Editing an antibody against a PASTA domain-containing protein

The target is a PASTA domain-containing protein from Actinomycetota, possibly just one domain of it.

Target sequence: MANTRVHRLISDGPPIRTWVMPDLGGLGRQRAESWVEDSGFRVTVRQVRITGRPAGTVVGQLPLAGYPIRSNDIVELTVAR

Starting antibody Fv: VH: EVQLEQSGAELMKPGASVKISCKATGYTSSSNYIEWIKQRPGHSLEWIGEIDMGDGWTYYNEKVKGKVTFTADASSNTAYMQLSSLTSEDSAVYYCARDQKGGYYWGQGTTLTVSS VL: DIELTQSPATLSVTPGDSVSLSCRASQSVSSFLHWYQQKSHESPRLLIKYSSELVSGIPSRFSGSGSGTDFTLSINSVETEDFGVYFCQQVLNNPLTFGGGTKLDIK

Here is the predicted structure of the unmutated complex.
Amino acid sequence: MANTRVHRLISDGPPIRTWVMPDLGGLGRQRAESWVEDSGFRVTVRQVRITGRPAGTVVGQLPLAGYPIRSNDIVELTVAR
Amino acid sequence: EVQLEQSGAELMKPGASVKISCKATGYTSSSNYIEWIKQRPGHSLEWIGEIDMGDGWTYYNEKVKGKVTFTADASSNTAYMQLSSLTSEDSAVYYCARDQKGGYYWGQGTTLTVSS
Amino acid sequence: DIELTQSPATLSVTPGDSVSLSCRASQSVSSFLHWYQQKSHESPRLLIKYSSELVSGIPSRFSGSGSGTDFTLSINSVETEDFGVYFCQQVLNNPLTFGGGTKLDIK
């Protein structure tokens, strides 16, 4: 399931936000996009035809779940058509 | 921020069709969805579905299959919901809403009354 | 569809009291739960996103907690402007669903 975690690194330079990328699989495309935007990232969506998957659901993501994501990263969602 | 302005109240006869509009003004995010929600008197809120105003993608609650059609006019930044074959069960306040960074913005509501 | 059960149905309090409103989901929604306030003849107003994230412009006396199936909206020191109906909404799975609401009344 998706988790939102925000923490502030203490440094002499600008604050750096680091998140752990949640698993967005199975979410509706709007819900996943909203989460990404609410978390402060940009999002792109590509659609694929996949038999046996409900249209409009997330079937892939970059970064993968469990990987770090930082300011200015773009989340790519793959959504079943 | 974003404001959603809905068309005015409608008084309709059973069997007719009606189209409710929702115009978005103000700041918009990269997410371009309009959601629709029904609230009957004495009932909770019921999510009808959504439209992506950018590419026309839609999702409909199965409970409204065949009753509701969403469209959008990107040039006027306006979403529409058409209800067909009206019955008294369609009498409600209908809201449009937009999930946008920092908030979740609702229109003022459109009251639909279907009376025989 | 994911059912949301809110309790109590009505809660009568005096201004200055602190209260907690419950929302229970029929299956896990992780943190994908929002809270709204609706006053008579008005559209709903979003208070809390993602279980605990206070929306900009909402008074800090409101807070949210919970994950999975059990969620709580708390109001510390209720003010007269807080009376109305409170709804939870799950935003994990389509179709999105709302709880039946808790009416917060003045005692």
């Amino acid at each position: 399931m998706a988790n939102t975690r925000v923490h502030r690194l203490i440094s002499d330079g600008p604050p750096i936000r680091t998140w752990v990328m949640p698993d967005l699989g199975g979410l509706g495309r709007q819900r996943a996009e909203s989460w990404v935007e609410d978390s402060g990232f940009r999002v792109t969506v590509r659609q694929v035809r996949i038999t046996g998957r409900p249209a409009g659901t997330v079937v892939g993501q970059l970064p993968l779940a469990g990987y770090p994501i930082r300011s200015n990263d773009i989340v790519e969602l793959t959504v079943a058509r | 921020e974003v404001q959603l302005e809905q068309s005015g109240a409608e008084l309709m006869k059973p069997g007719a069709s009606v189209k409710i509009s929702c115009k978005a003004t103000g700041y918009t995010s990269s997410s371009n969805y309009i959601e629709w929600i029904k609230q009957r008197p004495g009932h909770s809120l019921e999510w009808i579905g959504e439209i992506d105003m950018g590419d026309g993608w839609t999702y409909y609650n199965e409970k409204v299959k065949g009753k509701v059609t969403f469209t959008a006019d990107a040039s006027s930044n306006t979403a529409y919901m058409q209800l067909s074959s009206l019955t008294s069960e369609d009498s409600a306040v209908y809201y449009c809403a937009r999930d946008q960074k920092g908030g979740y913005y609702w229109g003022q509501g459109t009251t639909l009354t279907v009376s025989s | 569809d994911i059912e949301l059960t809110q309790s109590p149905a009505t809660l009568s309090v005096t201004p200055g009291d602190s209260v907690s409103l419950s929302c229970r989901a029929s299956q896990s929604v992780s943190s994908f739960l929002h809270w709204y306030q609706q006053k008579s003849h008005e559209s709903p107003r979003l208070l809390i996103k993602y279980s605990s994230e206070l929306v900009s412009g909402i008074p800090s006396r409101f807070s949210g907690s919970g994950s999975g199936t059990d969620f709580t909206l708390s109001i510390n020191s209720v003010e007269t402007e807080d009376f109305g109906v409170y709804f939870c909404q799950q935003v994990l799975n389509n179709p999105l669903t709302f709880g039946g609401g808790t009416k917060l009344d003045i005692k």

The site centres on a helical stretch from Arg29 to Ser39, with a loop from Pro22 to Leu27 and a few more distant residues nearby. Antibody residues are labelled heavy or light and numbered sequentially along each chain; all others belong to the target. Every structure and binding outcome here is a computer prediction, not an experimental measurement. Each variant is built on the best design so far and compared with it.

1. Q: Heavy Asp99 hydrogen-bonds to Ser34 and lies near Asp38. Is the heavy D99H variant predicted to hold the target as well as before? A: Yes, and even better, so the edit stays. Heavy His99 packs against and hydrogen-bonds to both Ser34 and Asp38. Removing a negative charge beside Asp38 probably relieves repulsion.

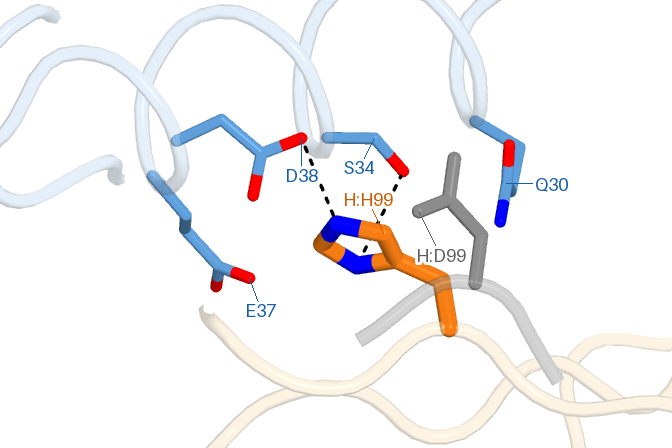
Heavy D99H near Ser34 and Asp38, with the old side chain gray, the new one orange and target residues blue. These views use one predicted model apiece and draw its polar contacts as dashes; the text counts only contacts that most of the models share.

2. Q: Light Leu92 rests against Leu27. With light L92R, would the modelled complex be more or less stable? A: More stable, and the edit is kept. Light Arg92 still packs on Leu27 and adds a hydrogen bond to the Gly25 backbone. Arginine likely suits this loop by combining a nonpolar stem with a hydrogen-donating tip.

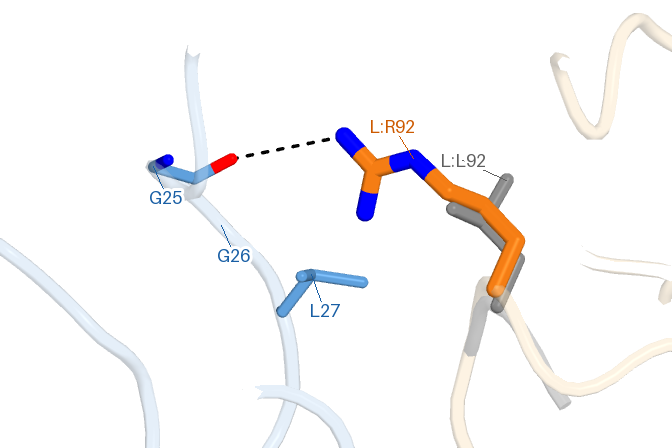
Light L92R beside Gly25, Gly26 and Leu27.

3. Q: Heavy Gln100 and light Glu53 make no lasting contact, while light Val91 grazes Leu27 and Arg31. True or false: heavy Q100E, light E53M and light V91I together would cost predicted binding. A: False; predicted binding improves, and all three carry forward. Only light Ile91 gains a steady contact, packing on Arg31, while hydrogen bonds from heavy Gly102 and heavy Tyr104 disappear. Snugger packing may help, but no single edit can be credited.

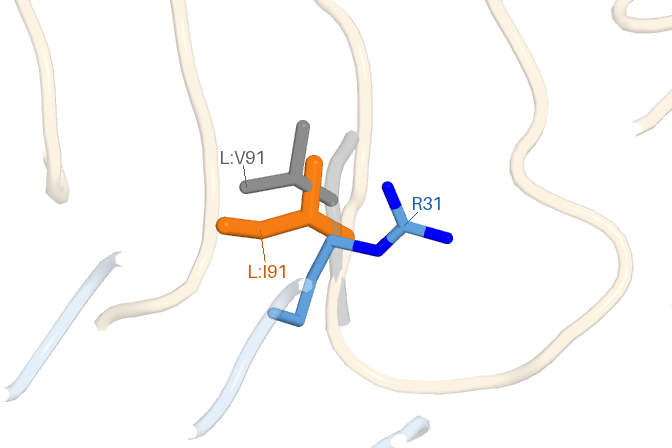
Light V91I next to Arg31.

4. Q: Heavy Lys101 brushes Glu37, Asp38 and Gly40. Is the heavy K101R variant expected to grip as well as before? A: Yes, about as well, and the edit is not adopted. Heavy Arg101 only skims Glu37 and Asp38, so exchanging one positive side chain for another seems to change little.

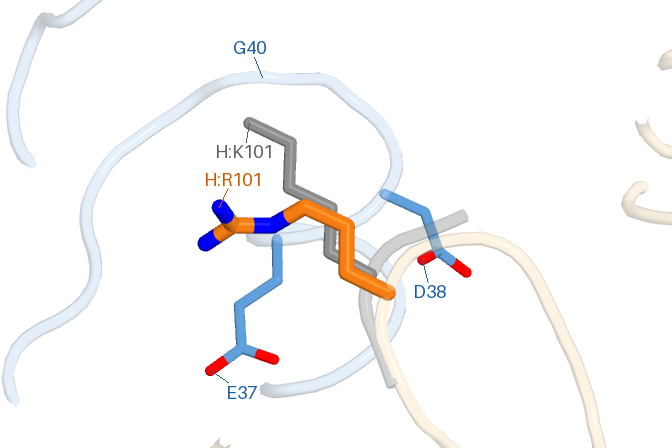
Heavy K101R near Glu37, Asp38 and Gly40.

5. Q: Heavy Tyr33 packs on Arg29, Gln30 and Glu33, hydrogen-bonding to Arg29 and Glu33. Heavy Asp55 forms a salt bridge with Arg29, and light Ser52 has no steady contact. Would heavy Y33E, heavy D55E and light S52P make the predicted complex more or less stable? A: More stable, and all three are kept. The antibody shifts on the target. Heavy Glu33 packs on Gln30 and makes a backbone hydrogen bond with it, heavy Glu55 hydrogen-bonds to Gln47, and light Pro52 stays out of contact. Arg29 loses its salt bridges to heavy Asp52 and heavy Asp55 but meets heavy Ser30 and heavy Ser31. The new seating may explain the gain, though the edits' shares are unknown.

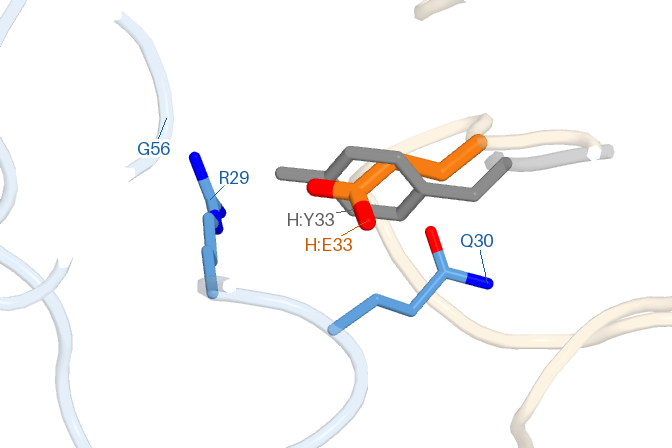
Heavy Y33E with Arg29, Gln30 and Gly56, the old binder laid onto the new pose.

6. Q: Heavy Arg98 has only glancing contact with Gln30. True or false: heavy R98P would weaken predicted binding. A: True, by a large margin, so it is dropped. Heavy Pro98 makes no steady contact, and heavy Ser30, Ser31 and Asn32 lose contacts with the helix, although heavy Lys101 gains a salt bridge to Glu37. Proline's constrained backbone may distort CDR-H3 and disturb the neighbouring loop.

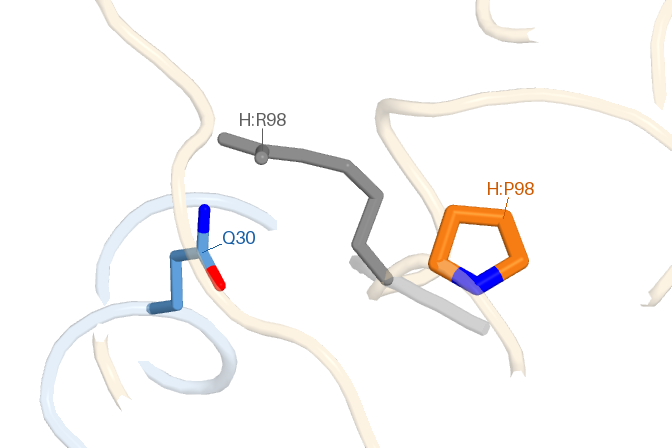
Heavy R98P near Gln30.

7. Q: Starting again from heavy Arg98 and its faint contact with Gln30, does the heavy R98K variant hold on as well in the model? A: Yes, about equally well, and arginine stays. Heavy Lys98 packs on and hydrogen-bonds to Gln30, while heavy Asn32 loses its backbone bond there. Unlike proline, another long, positive residue probably preserves the loop's shape.

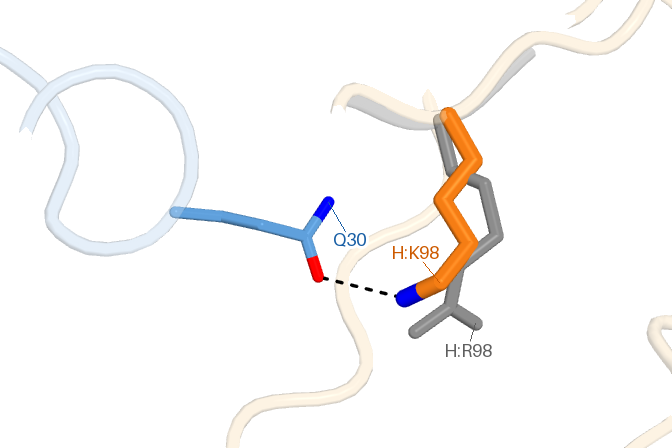
Heavy R98K near Gln30.

8. Q: Heavy Trp57 lies against Ala55 and Gly56, and light Leu96 against Arg31. Light Tyr50 packs on Ser34 and Trp35 and hydrogen-bonds to Ser34 and the Arg31 backbone. With heavy W57R, light Y50Q and light L96F, would the computed complex be more or less stable? A: Far less stable, and the set is discarded. The model cannot place the antibody reliably, so no new contacts can be described. Losing aromatic packing or crowding Arg31 could each be responsible.

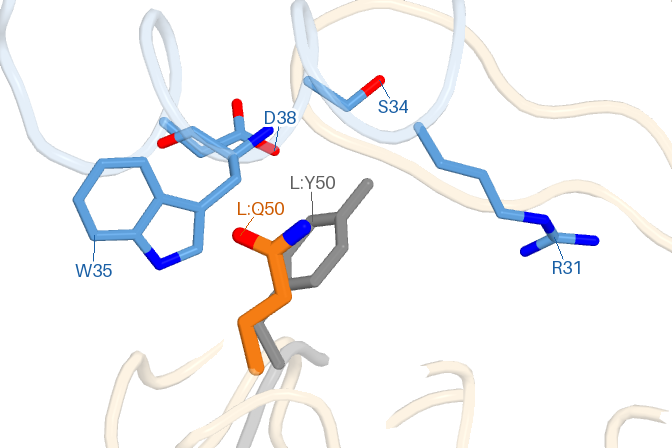
Light Y50Q with Arg31, Ser34, Trp35 and Asp38.

9. Q: Light Ser30 just reaches Pro22. True or false: light S30L would cost some predicted binding. A: False; predicted binding is about the same, and serine remains. Light Leu30 packs on Asp23, but a nonpolar side chain probably gains little from a charged partner at the site's edge.

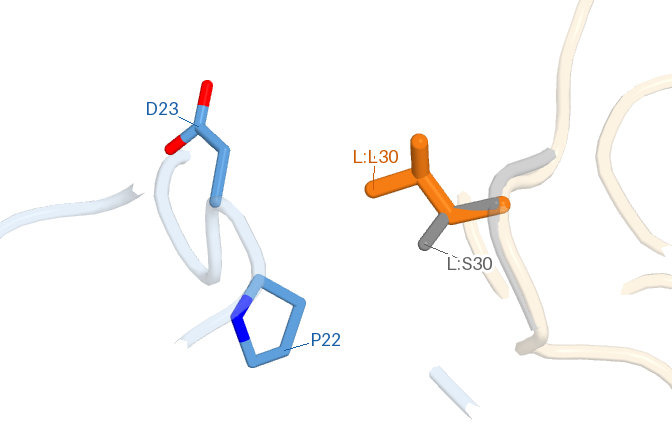
Light S30L beside Pro22 and Asp23.

10. Q: Heavy Glu50 forms a salt bridge with Arg31. Is the heavy E50Y variant predicted to hold on as well as before? A: No, it holds less well and is set aside. Heavy Tyr50 merely grazes Ala55, and heavy Glu35 also loses its salt bridge to Arg31. Heavy Trp57 gains packing on Arg81, but that apparently cannot replace the charge pairing.

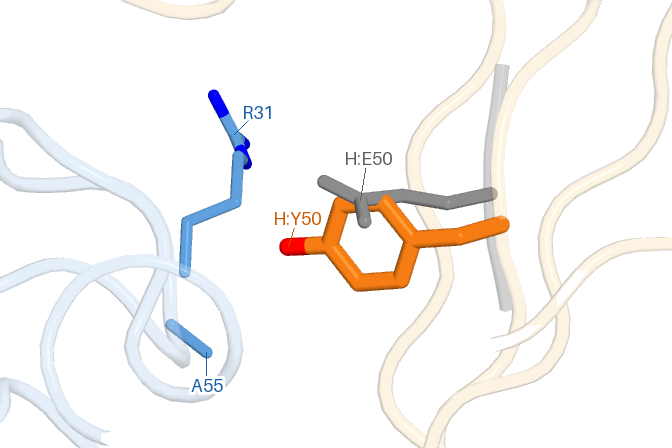
Heavy E50Y with Arg31 and Ala55.

11. Q: Heavy Ser31 packs on Arg29 and hydrogen-bonds to Gln30 and Glu33. Would heavy S31A leave the modelled complex more or less stable? A: About equally stable, so the edit is not kept. Heavy Ala31 packs on Arg29 and Gln30, and heavy Glu100 picks up a hydrogen bond to Gln30. The hydroxyl appears dispensable, perhaps because these contacts compensate.

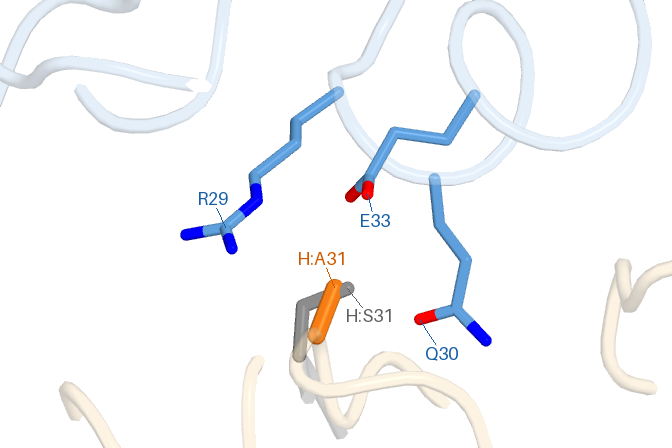
Heavy S31A beside Arg29, Gln30 and Glu33.

12. Q: Heavy Glu33 and heavy His99 make backbone hydrogen bonds with Gln30, and pack on Gln30 and Arg31 respectively. Light Met53 now rests on Asp38 and Ser39. True or false: heavy E33Y, heavy H99N and light M53E would reduce predicted binding. A: True, sharply, and none is kept. Heavy Tyr33 still packs on Gln30, heavy Asn99 bonds to Ser34, and light Glu53 has no steady contact. Heavy Ser30 and heavy Ser31 lose contacts with the helix. The shifted fit may be partly undone, and Asp38 may repel light Glu53, but the causes cannot be separated.

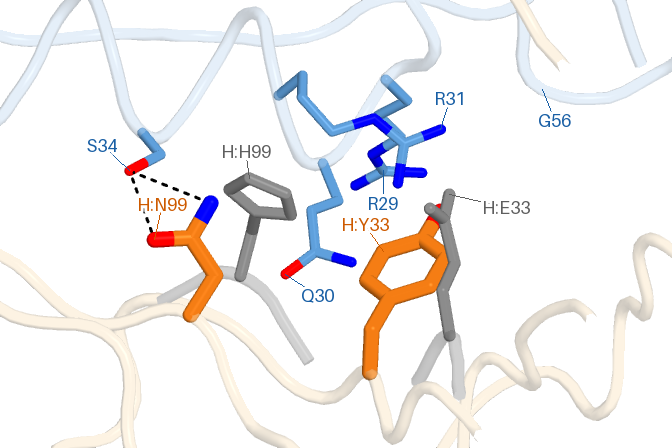
Heavy H99N and heavy E33Y with Arg29, Gln30, Arg31, Ser34 and Gly56.

13. Q: Heavy Ser30 hydrogen-bonds to Arg29, the heavy Gly102 backbone again bonds to Asp38, and light Ile91 packs on Arg31. Is a variant with heavy S30K, heavy G102Y and light I91D expected to hold on as well? A: No, far less well, and it is dropped. Heavy Lys30 and heavy Tyr102 make no steady contact, while light Asp91 packs on Arg31 without forming a salt bridge. Repulsion between lysine and Arg29, or bulk in place of glycine, may contribute, though no edit is isolated.

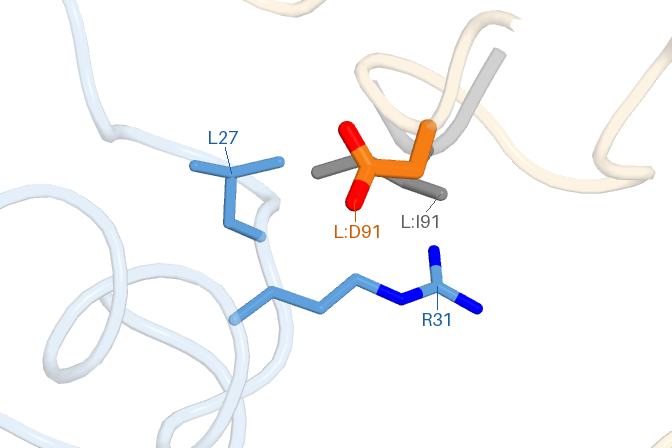
Light I91D near Leu27 and Arg31.

14. Q: Light Phe32 nestles against Pro22, Leu24, Leu27 and Trp35. With light F32I, would the predicted complex be more or less stable? A: Much less stable, so phenylalanine stays. Light Ile32 reaches only Leu27. Being hydrophobic is apparently not enough, as a short, branched side chain cannot cover this patch as the broad ring does.

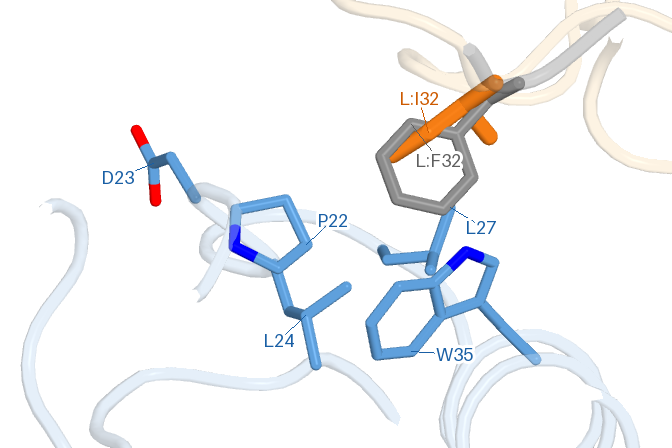
Light F32I with Pro22, Leu24, Leu27 and Trp35.

15. Q: Heavy Ser29 skims Gln30 and Glu33, light Phe32 covers the hydrophobic patch around Trp35, and light Leu96 packs on Arg31. True or false: heavy S29K, light F32H and light L96P would cost predicted binding. A: True, the loss is large, and the edits are discarded. No dependable bound arrangement emerges. A smaller, more polar ring may suit the patch poorly, but the other two edits could also be responsible.

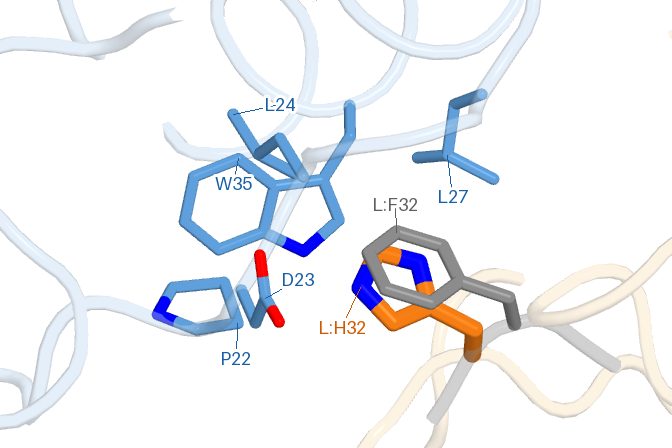
Light F32H with Pro22, Leu24, Leu27 and Trp35.

The best design overall is variant 5, which carries heavy Y33E, D55E, D99H and Q100E, and light S52P, E53M, V91I and L92R. It is predicted to bind far better than the start, with a confidently modelled interface.

Final sequence: VH: EVQLEQSGAELMKPGASVKISCKATGYTSSSNEIEWIKQRPGHSLEWIGEIDMGEGWTYYNEKVKGKVTFTADASSNTAYMQLSSLTSEDSAVYYCARHEKGGYYWGQGTTLTVSS VL: DIELTQSPATLSVTPGDSVSLSCRASQSVSSFLHWYQQKSHESPRLLIKYSPMLVSGIPSRFSGSGSGTDFTLSINSVETEDFGVYFCQQIRNNPLTFGGGTKLDIK

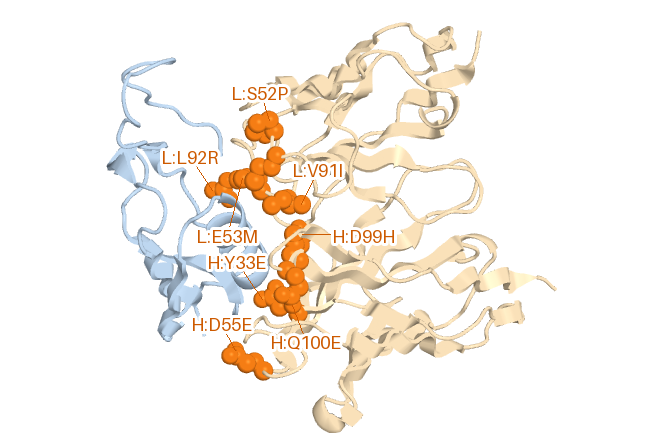
The whole final complex, with the target pale blue, the binder pale orange and side chains that differ from the start as orange spheres.

For this target, the predictions favor a large, nonpolar aromatic ring at light 32, covering Pro22, Leu24, Leu27 and Trp35. They also favor acidic partners for Arg31, supplied by heavy Glu50 and heavy Glu35. Histidine is preferred to aspartate at heavy 99, and arginine to leucine at light 92, where it reaches the Gly25 backbone.

Other contacts are less directly tested. Light Ile91 and light Leu96 pack on Arg31, light Tyr50 on Ser34 and Trp35, and heavy Trp57 on Ala55 and Gly56. Heavy residues 30 to 33 line the helix near Arg29 and Gln30, while light Lys49, light Met53 and the heavy Gly102 backbone meet Asp38. Conservative swaps at heavy 31, 98 and 101, and leucine at light 30, make little predicted difference.

The predictions argue against shrinking light Phe32, stripping Arg31 of its acidic partners, placing negative charge beside Asp38, or putting proline at heavy 98.